# Mutations of a helical minibinder against RaiA

A phenylalanine projecting from a helix marked the centre of the binding site on the ribosome-associated translation inhibitor RaiA from the Patescibacteria group. Nonpolar side chains and lysines continued along that helix and into the loop beyond it.

Target sequence: MEIIFKSKNFSLTPSVEDYVQKKIKTLEKFLKNFNQETIKFEVEVGRTTYHHRSGDIFRAEINLSLGGRLLRAESEQDDLFAAIDEVRDDLEQEIKKFKAKKDTIFIRGARSIKKKFGLSGLARFKE

Starting binder, 72 residues: DREEIRRLIEEVKRLIRELRENGDIDEEEEDELFQFMRMVIRQAAGDTEEMIRALEYFIRMLREIARARRSQ

In silico complex, binder last:
């Protein structure tokens, strides 16, 4: 897996990079069945340009290249680590949704073929 | 394994063409089976394990089509 860091209006520190890497590592269990050489995370962290006396707003964004698709999550919070946490959680849900959609499309197509050609004795996909 | 996937795709193509040449399927059925092959490849892109499993399952489906048509 490859991880690329970018920042906007923000100096990346080792502690921020380490935190992001730790959170991405918690997603690996959902990615085991994909070709690891094709998995890429592009991480952007930064401050928003709209600032006032109310303090900084931080933005985190992760783009995941997975299975020929791009999955994306972003968050804006008054705490950068909170934004990273929300992005990680949202990305987990996007991964699960992507995997479920792929299975549904194939199962429907296989069922259509089995019905058309009368293959009622053939075991189901993934059995 | 890109080489294993390539072998499986070639086997799918060979089986579909064999069914057509033997008269087990007509042209419309042949087109539908090739469309399904393309759907498998598109949906499993970037997921090597899933593509191998899906292609192996499709090969079993093609062999069962041949068997079913001979039994009629």

All structures and binding effects described here were computed, and none were measured.

In the starting model, binder helix 2 lay against the target helix, with F36 covering target F106, G109, A110 and I113. Binder helix 3 met both that helix and the following loop, which carried target L119, L122 and F125. A script chose the mutations, all in the binder, and each mutant was made from and compared with the best design so far.

## 1. Positions 49, 50 and 57

The mutant E49->T, E50->D, Y57->E was predicted to bind worse and was discarded. Binder Y57 had rested against target F106 and L122 through F125, hydrogen bonding to K114 and the A123 backbone. Binder E50 had formed a salt bridge with target K126, while binder E49 only grazed target N33. The mutant could not be placed reliably, so its contacts were unknown. A carboxylate in the largely nonpolar tyrosine site was a plausible cause, though not an isolated one.

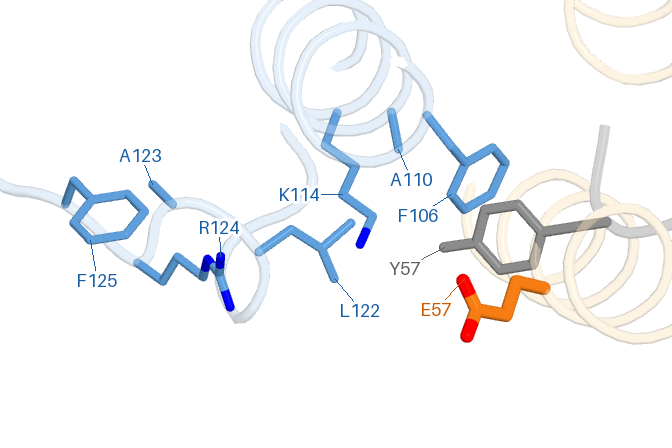
Y57->E is shown with the old side chain in gray, the new one in orange, and target residues including F106, K114 and F125 in blue. These views use one predicted model apiece and draw its polar contacts as dashes; a bond that most other predictions lack is treated as absent in the text.

## 2. Positions 47, 53 and 65

D47->V, R53->E and I65->M together lowered the predicted affinity, leaving the starting design in place. Binder D47 had hydrogen bonded to target N33, which a valine side chain cannot do. Binder R53 had leaned on target F125, and binder I65 on target F117 and L119. Reversing the charge at 53 might have eased repulsion from target K126, but without a dependable model of the complex, these effects could not be weighed.

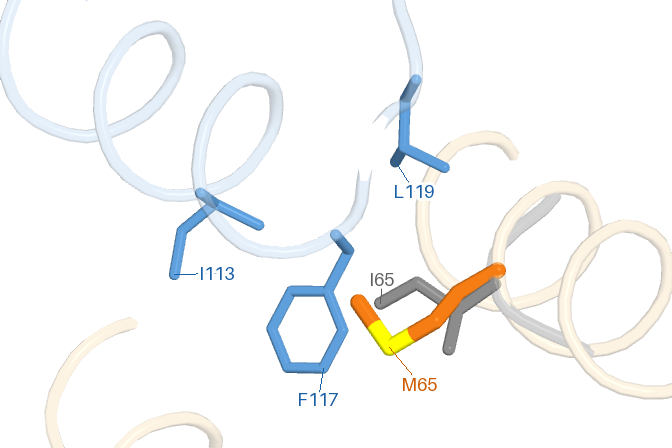
I65->M, with the mutant laid onto the earlier design's pose, is shown beside target I113, F117 and L119.

## 3. Positions 33, 36 and 49

The combination L33->I, F36->Y, E49->M was disfavored by the calculation and dropped. Binder L33 had contacted target I113 and F117, and the ring of binder F36 had lain over the small target residues G109 and A110. That surface may have offered little room or no partner for a tyrosine hydroxyl, and isoleucine's branch near the backbone may have spoiled the neighbouring fit. Position 49 had been peripheral. The mutant's binding mode was too uncertain to confirm either idea.

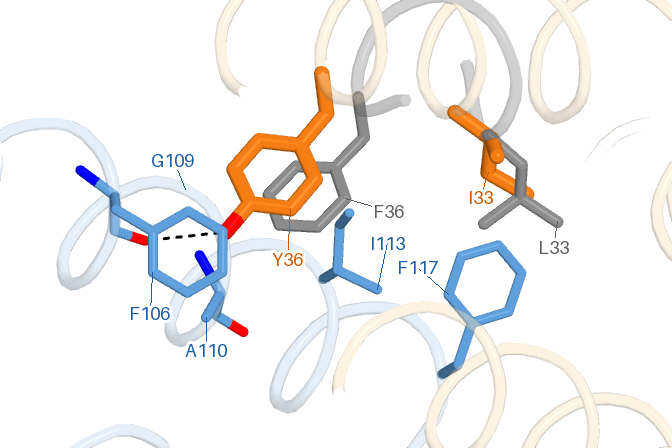
F36->Y and L33->I are shown with target F106, G109, A110, I113 and F117.

## 4. Positions 32, 57 and 65

E32->Y, Y57->I and I65->W were jointly expected to hurt binding and were not kept. They removed the charge that paired binder E32 with target K116, took the ring and hydroxyl from position 57, and put a much bulkier side chain where binder I65 had met target F117 and L119. Any of these could have mattered, and no trustworthy arrangement of the two proteins emerged.

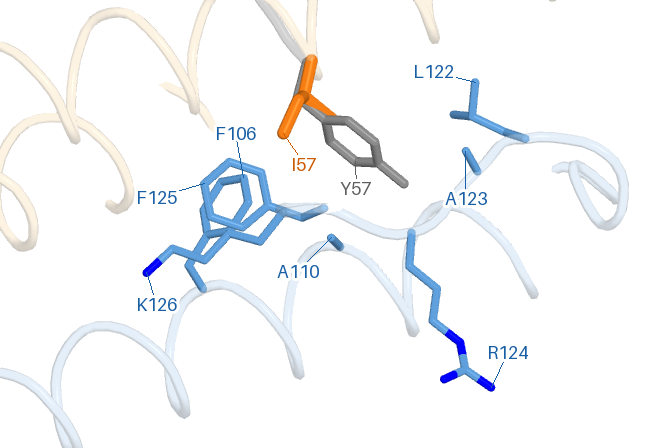
Y57->I, with the mutant superposed on the earlier design's pose, is shown among target residues including F106, L122 and F125.

## 5. Position 44

The single mutation A44->N was predicted to stabilize the complex and was carried forward. Both alanine and asparagine only brushed target K102, although a polar amide is a reasonable neighbour for a lysine. Elsewhere, binder I25 gained contact with target F117. The improvement belonged to this mutation, but the local contacts did not explain it.

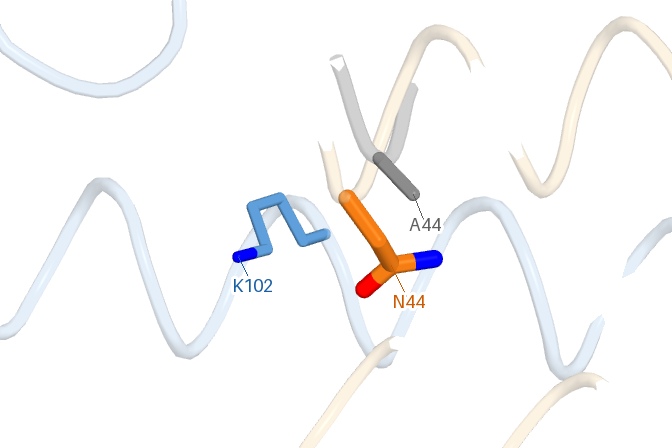
A44->N is shown beside target K102.

## 6. Positions 54 and 68

With A54->M and A68->Q, predicted affinity was higher, and both were retained. In the preceding model, binder A54 touched target F106, whereas the longer methionine reached both F106 and F125. Binder A68 had scarcely reached target L119, and glutamine now hydrogen bonded to the backbone of target G118. Fuller packing against the aromatic rings, the new bond to the loop, or both could have accounted for the gain.

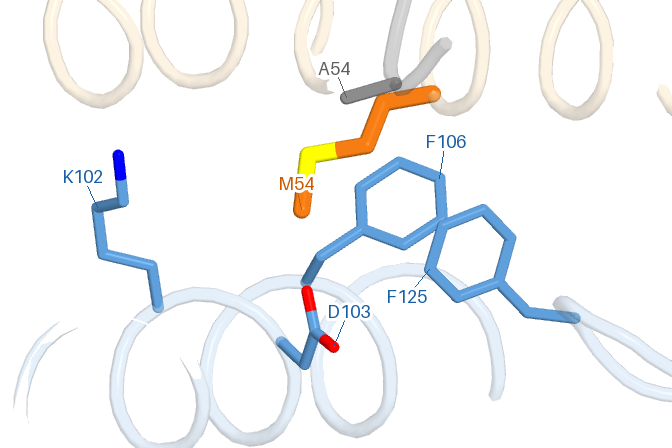
A54->M is shown with target K102, D103, F106 and F125.

## 7. Positions 40 and 43

The mutant V40->I, Q43->I was predicted to bind better and became the best design so far. Binder position 40 stayed against target F106, now with a slightly larger side chain. At position 43, isoleucine kept glutamine's contact with target I105 and added target K102. More nonpolar surface probably suited this stretch of helix, including the lysine's hydrocarbon stem, but neither mutation was tested alone.

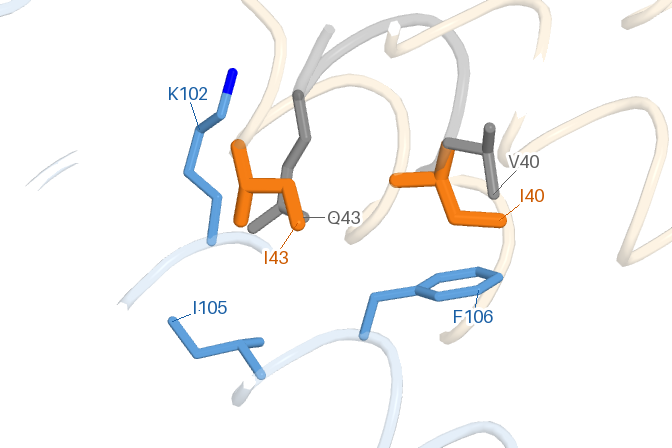
Q43->I and V40->I are shown with target K102, I105 and F106.

## 8. Positions 37 and 45

M37->L with A45->E left predicted affinity about the same, and neither was adopted. Binder position 37 had no persistent contact with the target as either residue. In the binder loop, A45 had skimmed target G67 and G68, and glutamate settled more closely against G67. That closer approach brought no evident net benefit.

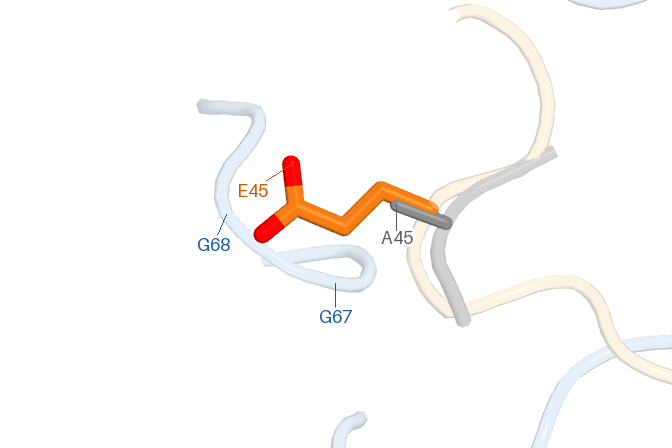
A45->E is shown near target G67 and G68.

## 9. Positions 40 and 57

I40->T and Y57->Q were predicted to destabilize the complex and were rejected. Both new residues still touched target F106. Glutamine, however, lost the tyrosine's packing with target A123, R124 and F125 and its hydrogen bonds to K114 and the A123 backbone. Among other shifts, binder E50 lost its salt bridge to target K126, and binder R53 left target F125 to pair with target D103.

The lost tyrosine contacts seemed the likeliest cause, consistent with mutants 1 and 4. A polar threonine against target F106 may have added to the cost.

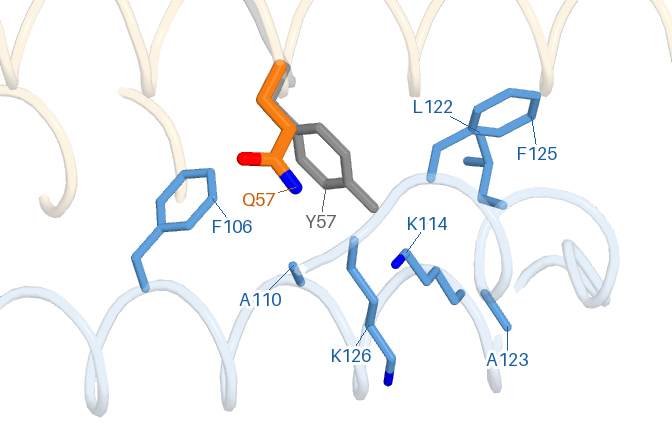
Y57->Q is shown among target residues including F106, K114, A123 and F125.

## 10. Positions 47 and 60

The calculation was essentially indifferent to D47->N with R60->F, so the pair was set aside. Asparagine at binder position 47 gave up a salt bridge to target K102, kept contact with F34 and added N33. Binder F60 lay against target L122, which arginine had hardly reached. Binder T48 also gained a hydrogen bond to target N35, while binder E49 lost contact with target N33. Gains and losses may have cancelled.

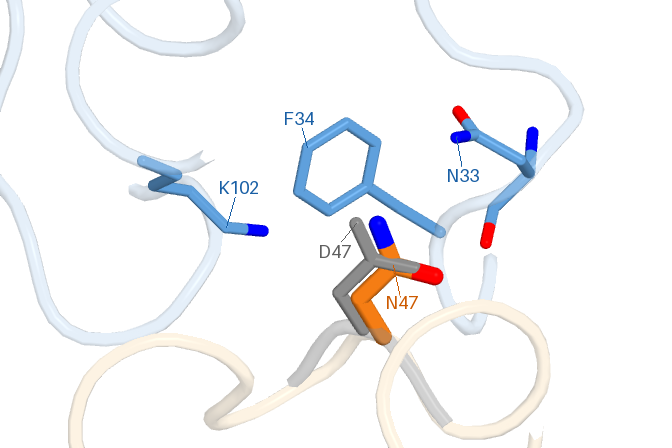
D47->N is shown with target N33, F34 and K102.

## 11. Positions 2, 5 and 45

R2->E, I5->A and A45->E were favored by the calculation, and all three were kept. The contacts gave little explanation. Binder E2 came near the like charge of target E37, position 5 made no lasting target contact, and binder E45 only grazed target L66, G67 and G68. Binder T48 gained a hydrogen bond to target N35, but that bond had appeared in mutant 10, and A45->E in mutant 8, without a net gain.

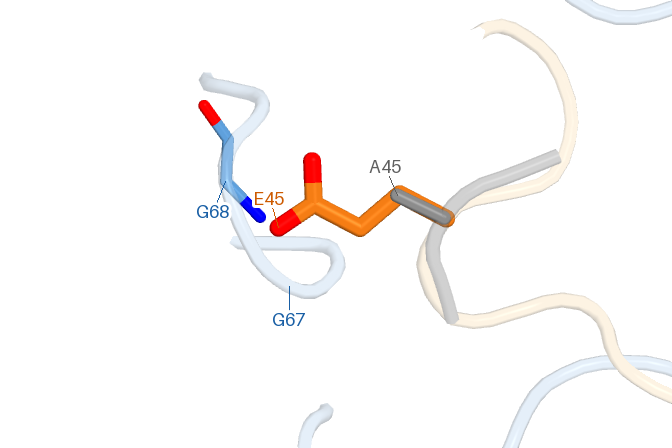
A45->E is shown beside target G67 and G68.

## 12. Positions 2 and 58

The mutant E2->D, F58->L was predicted to bind about as well as the best design so far and was not taken forward. The shorter aspartate no longer sat near target E37, and leucine lost the marginal contact of binder F58 with target I113. Binder M61 picked up contacts with target K114 and L119. Neither mutated position appeared central to the interface.

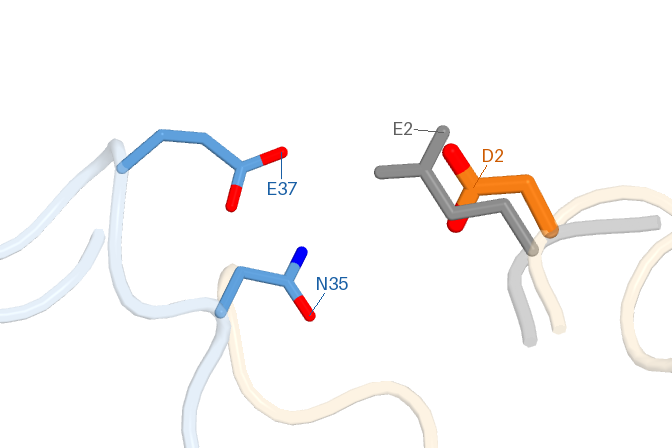
E2->D is shown with target N35 and E37.

## 13. Positions 48, 49 and 51

T48->P, E49->V and M51->R were together expected to help binding and were adopted. Proline replaced threonine's hydrogen bond to target N35 with a packing contact, and valine lay against target N33 as glutamate had. Binder position 51 had no consistent target contact before or after. Proline is often well suited to the first turn of a helix and may have steadied the start of binder helix 3, but the contacts did not identify the source of the gain.

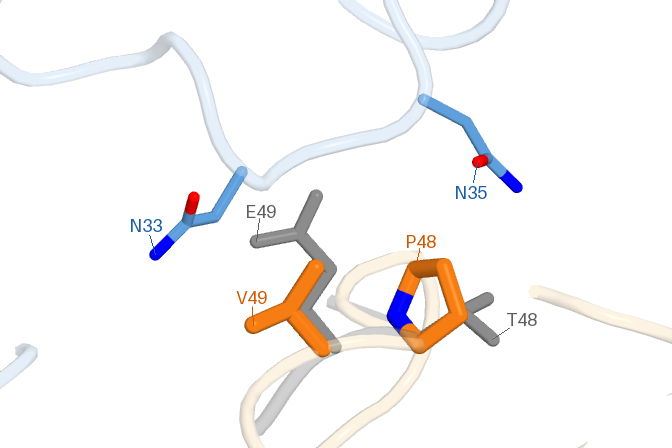
T48->P and E49->V are shown with target N33 and N35.

## 14. Positions 32 and 54

After E32->D and M54->N, predicted affinity was roughly unchanged, and the previous residues stayed. Binder D32 preserved the salt bridge to target K116. Binder N54 touched target F106 but no longer F125, and its neighbours adjusted: binder I43 reached target F106, binder R53 left target F125, and binder Y57 exchanged target R124 for L122. Methionine at 54 therefore seemed dispensable here, a reason not to credit it alone for mutant 6.

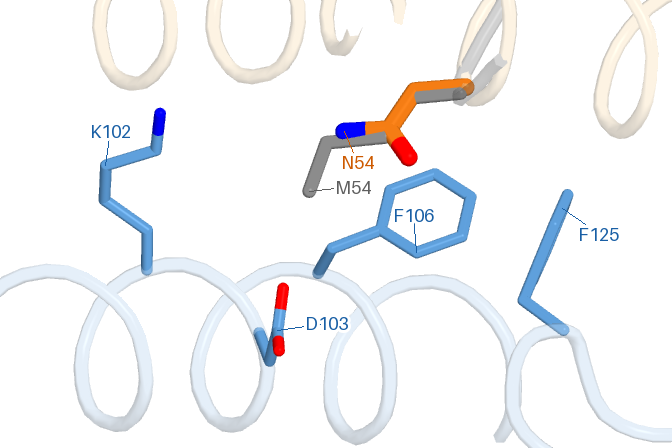
M54->N is shown with target K102, D103, F106 and F125.

## 15. Positions 32 and 50

E32->A and E50->S had little predicted effect on binding and were not retained. The salt bridges to target K116 and K126 both disappeared. Alanine still touched target K116, while serine made only glancing contact with target K102. Removing binder E50 also removed a like charge near target D103, which may have offset the loss. Alternatively, these ion pairs may have contributed little, as is common where water competes for the charges.

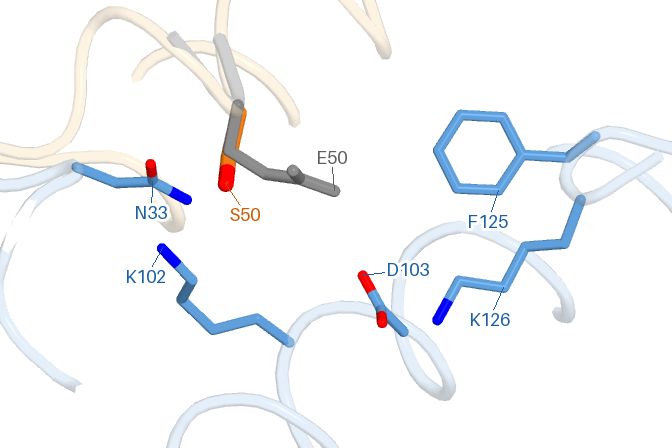
E50->S is shown among target residues including K102, D103 and K126.

## 16. Positions 1, 45 and 49

The mutant D1->M, E45->P, V49->A was predicted to bind far worse and was discarded. Binder E45 had by now settled against target G67 and G68, whereas proline only brushed target L66, G67 and R69. Binder A49 kept the contact with target N33, position 1 made no regular contact, and binder M39 gained one with target F106. These modest changes did not account for so large a drop. Proline may have distorted the loop between binder helices 2 and 3, though its effect was not isolated.

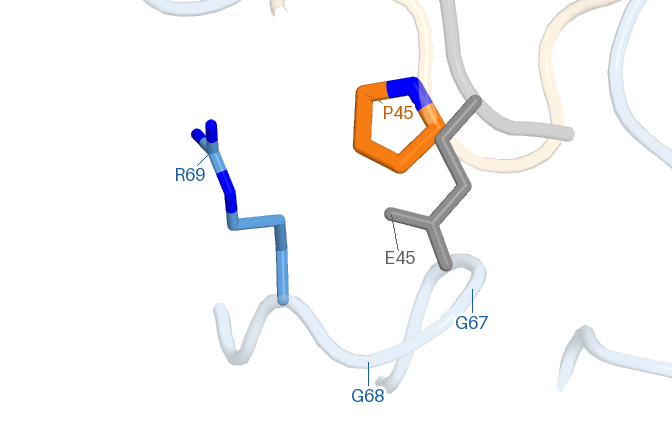
E45->P is shown with target G67, G68 and R69.

## The final design and the preferences of the site

Mutant 13 was the best overall, with a confidently modelled interface and a predicted affinity far higher than that of the start. It carried R2->E, I5->A, V40->I, Q43->I, A44->N, A45->E, T48->P, E49->V, M51->R, A54->M and A68->Q.

Final sequence: DEEEARRLIEEVKRLIRELRENGDIDEEEEDELFQFMRMIIRINEGDPVERIRMLEYFIRMLREIARQRRSQ

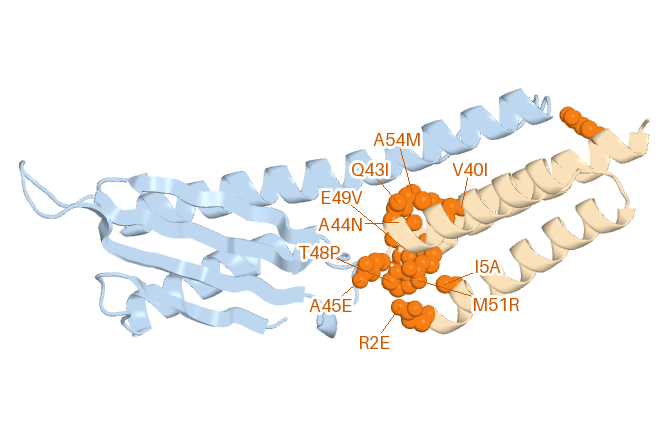
The whole final complex is shown with the target in pale blue, the binder in pale orange, and side chains that differ from the start as orange spheres.

The predictions favored a continuous nonpolar face over target I105, F106, A110, I113, F117 and L119, supplied by binder L33, F36, M39, I40, I43, M61 and I65. They also favored tyrosine at binder position 57, whose ring and hydroxyl combined packing against target F106 and F125 with hydrogen bonding. Every mutant that replaced it fared worse, although each carried other mutations.

At the edges, the favored design used amide side chains, with binder N44 hydrogen bonded to target K102 in the final model and binder Q68 to the target G118 backbone. Binder P48 and V49 lay against target N35 and N33. Binder position 54 accepted methionine or asparagine, and the salt bridges from positions 32, 47 and 50 appeared replaceable.

The calculations disfavored combinations that removed binder Y57, made position 40 polar, reshaped the side chains at 33, 36 or 65, or, most strongly, included proline at loop position 45.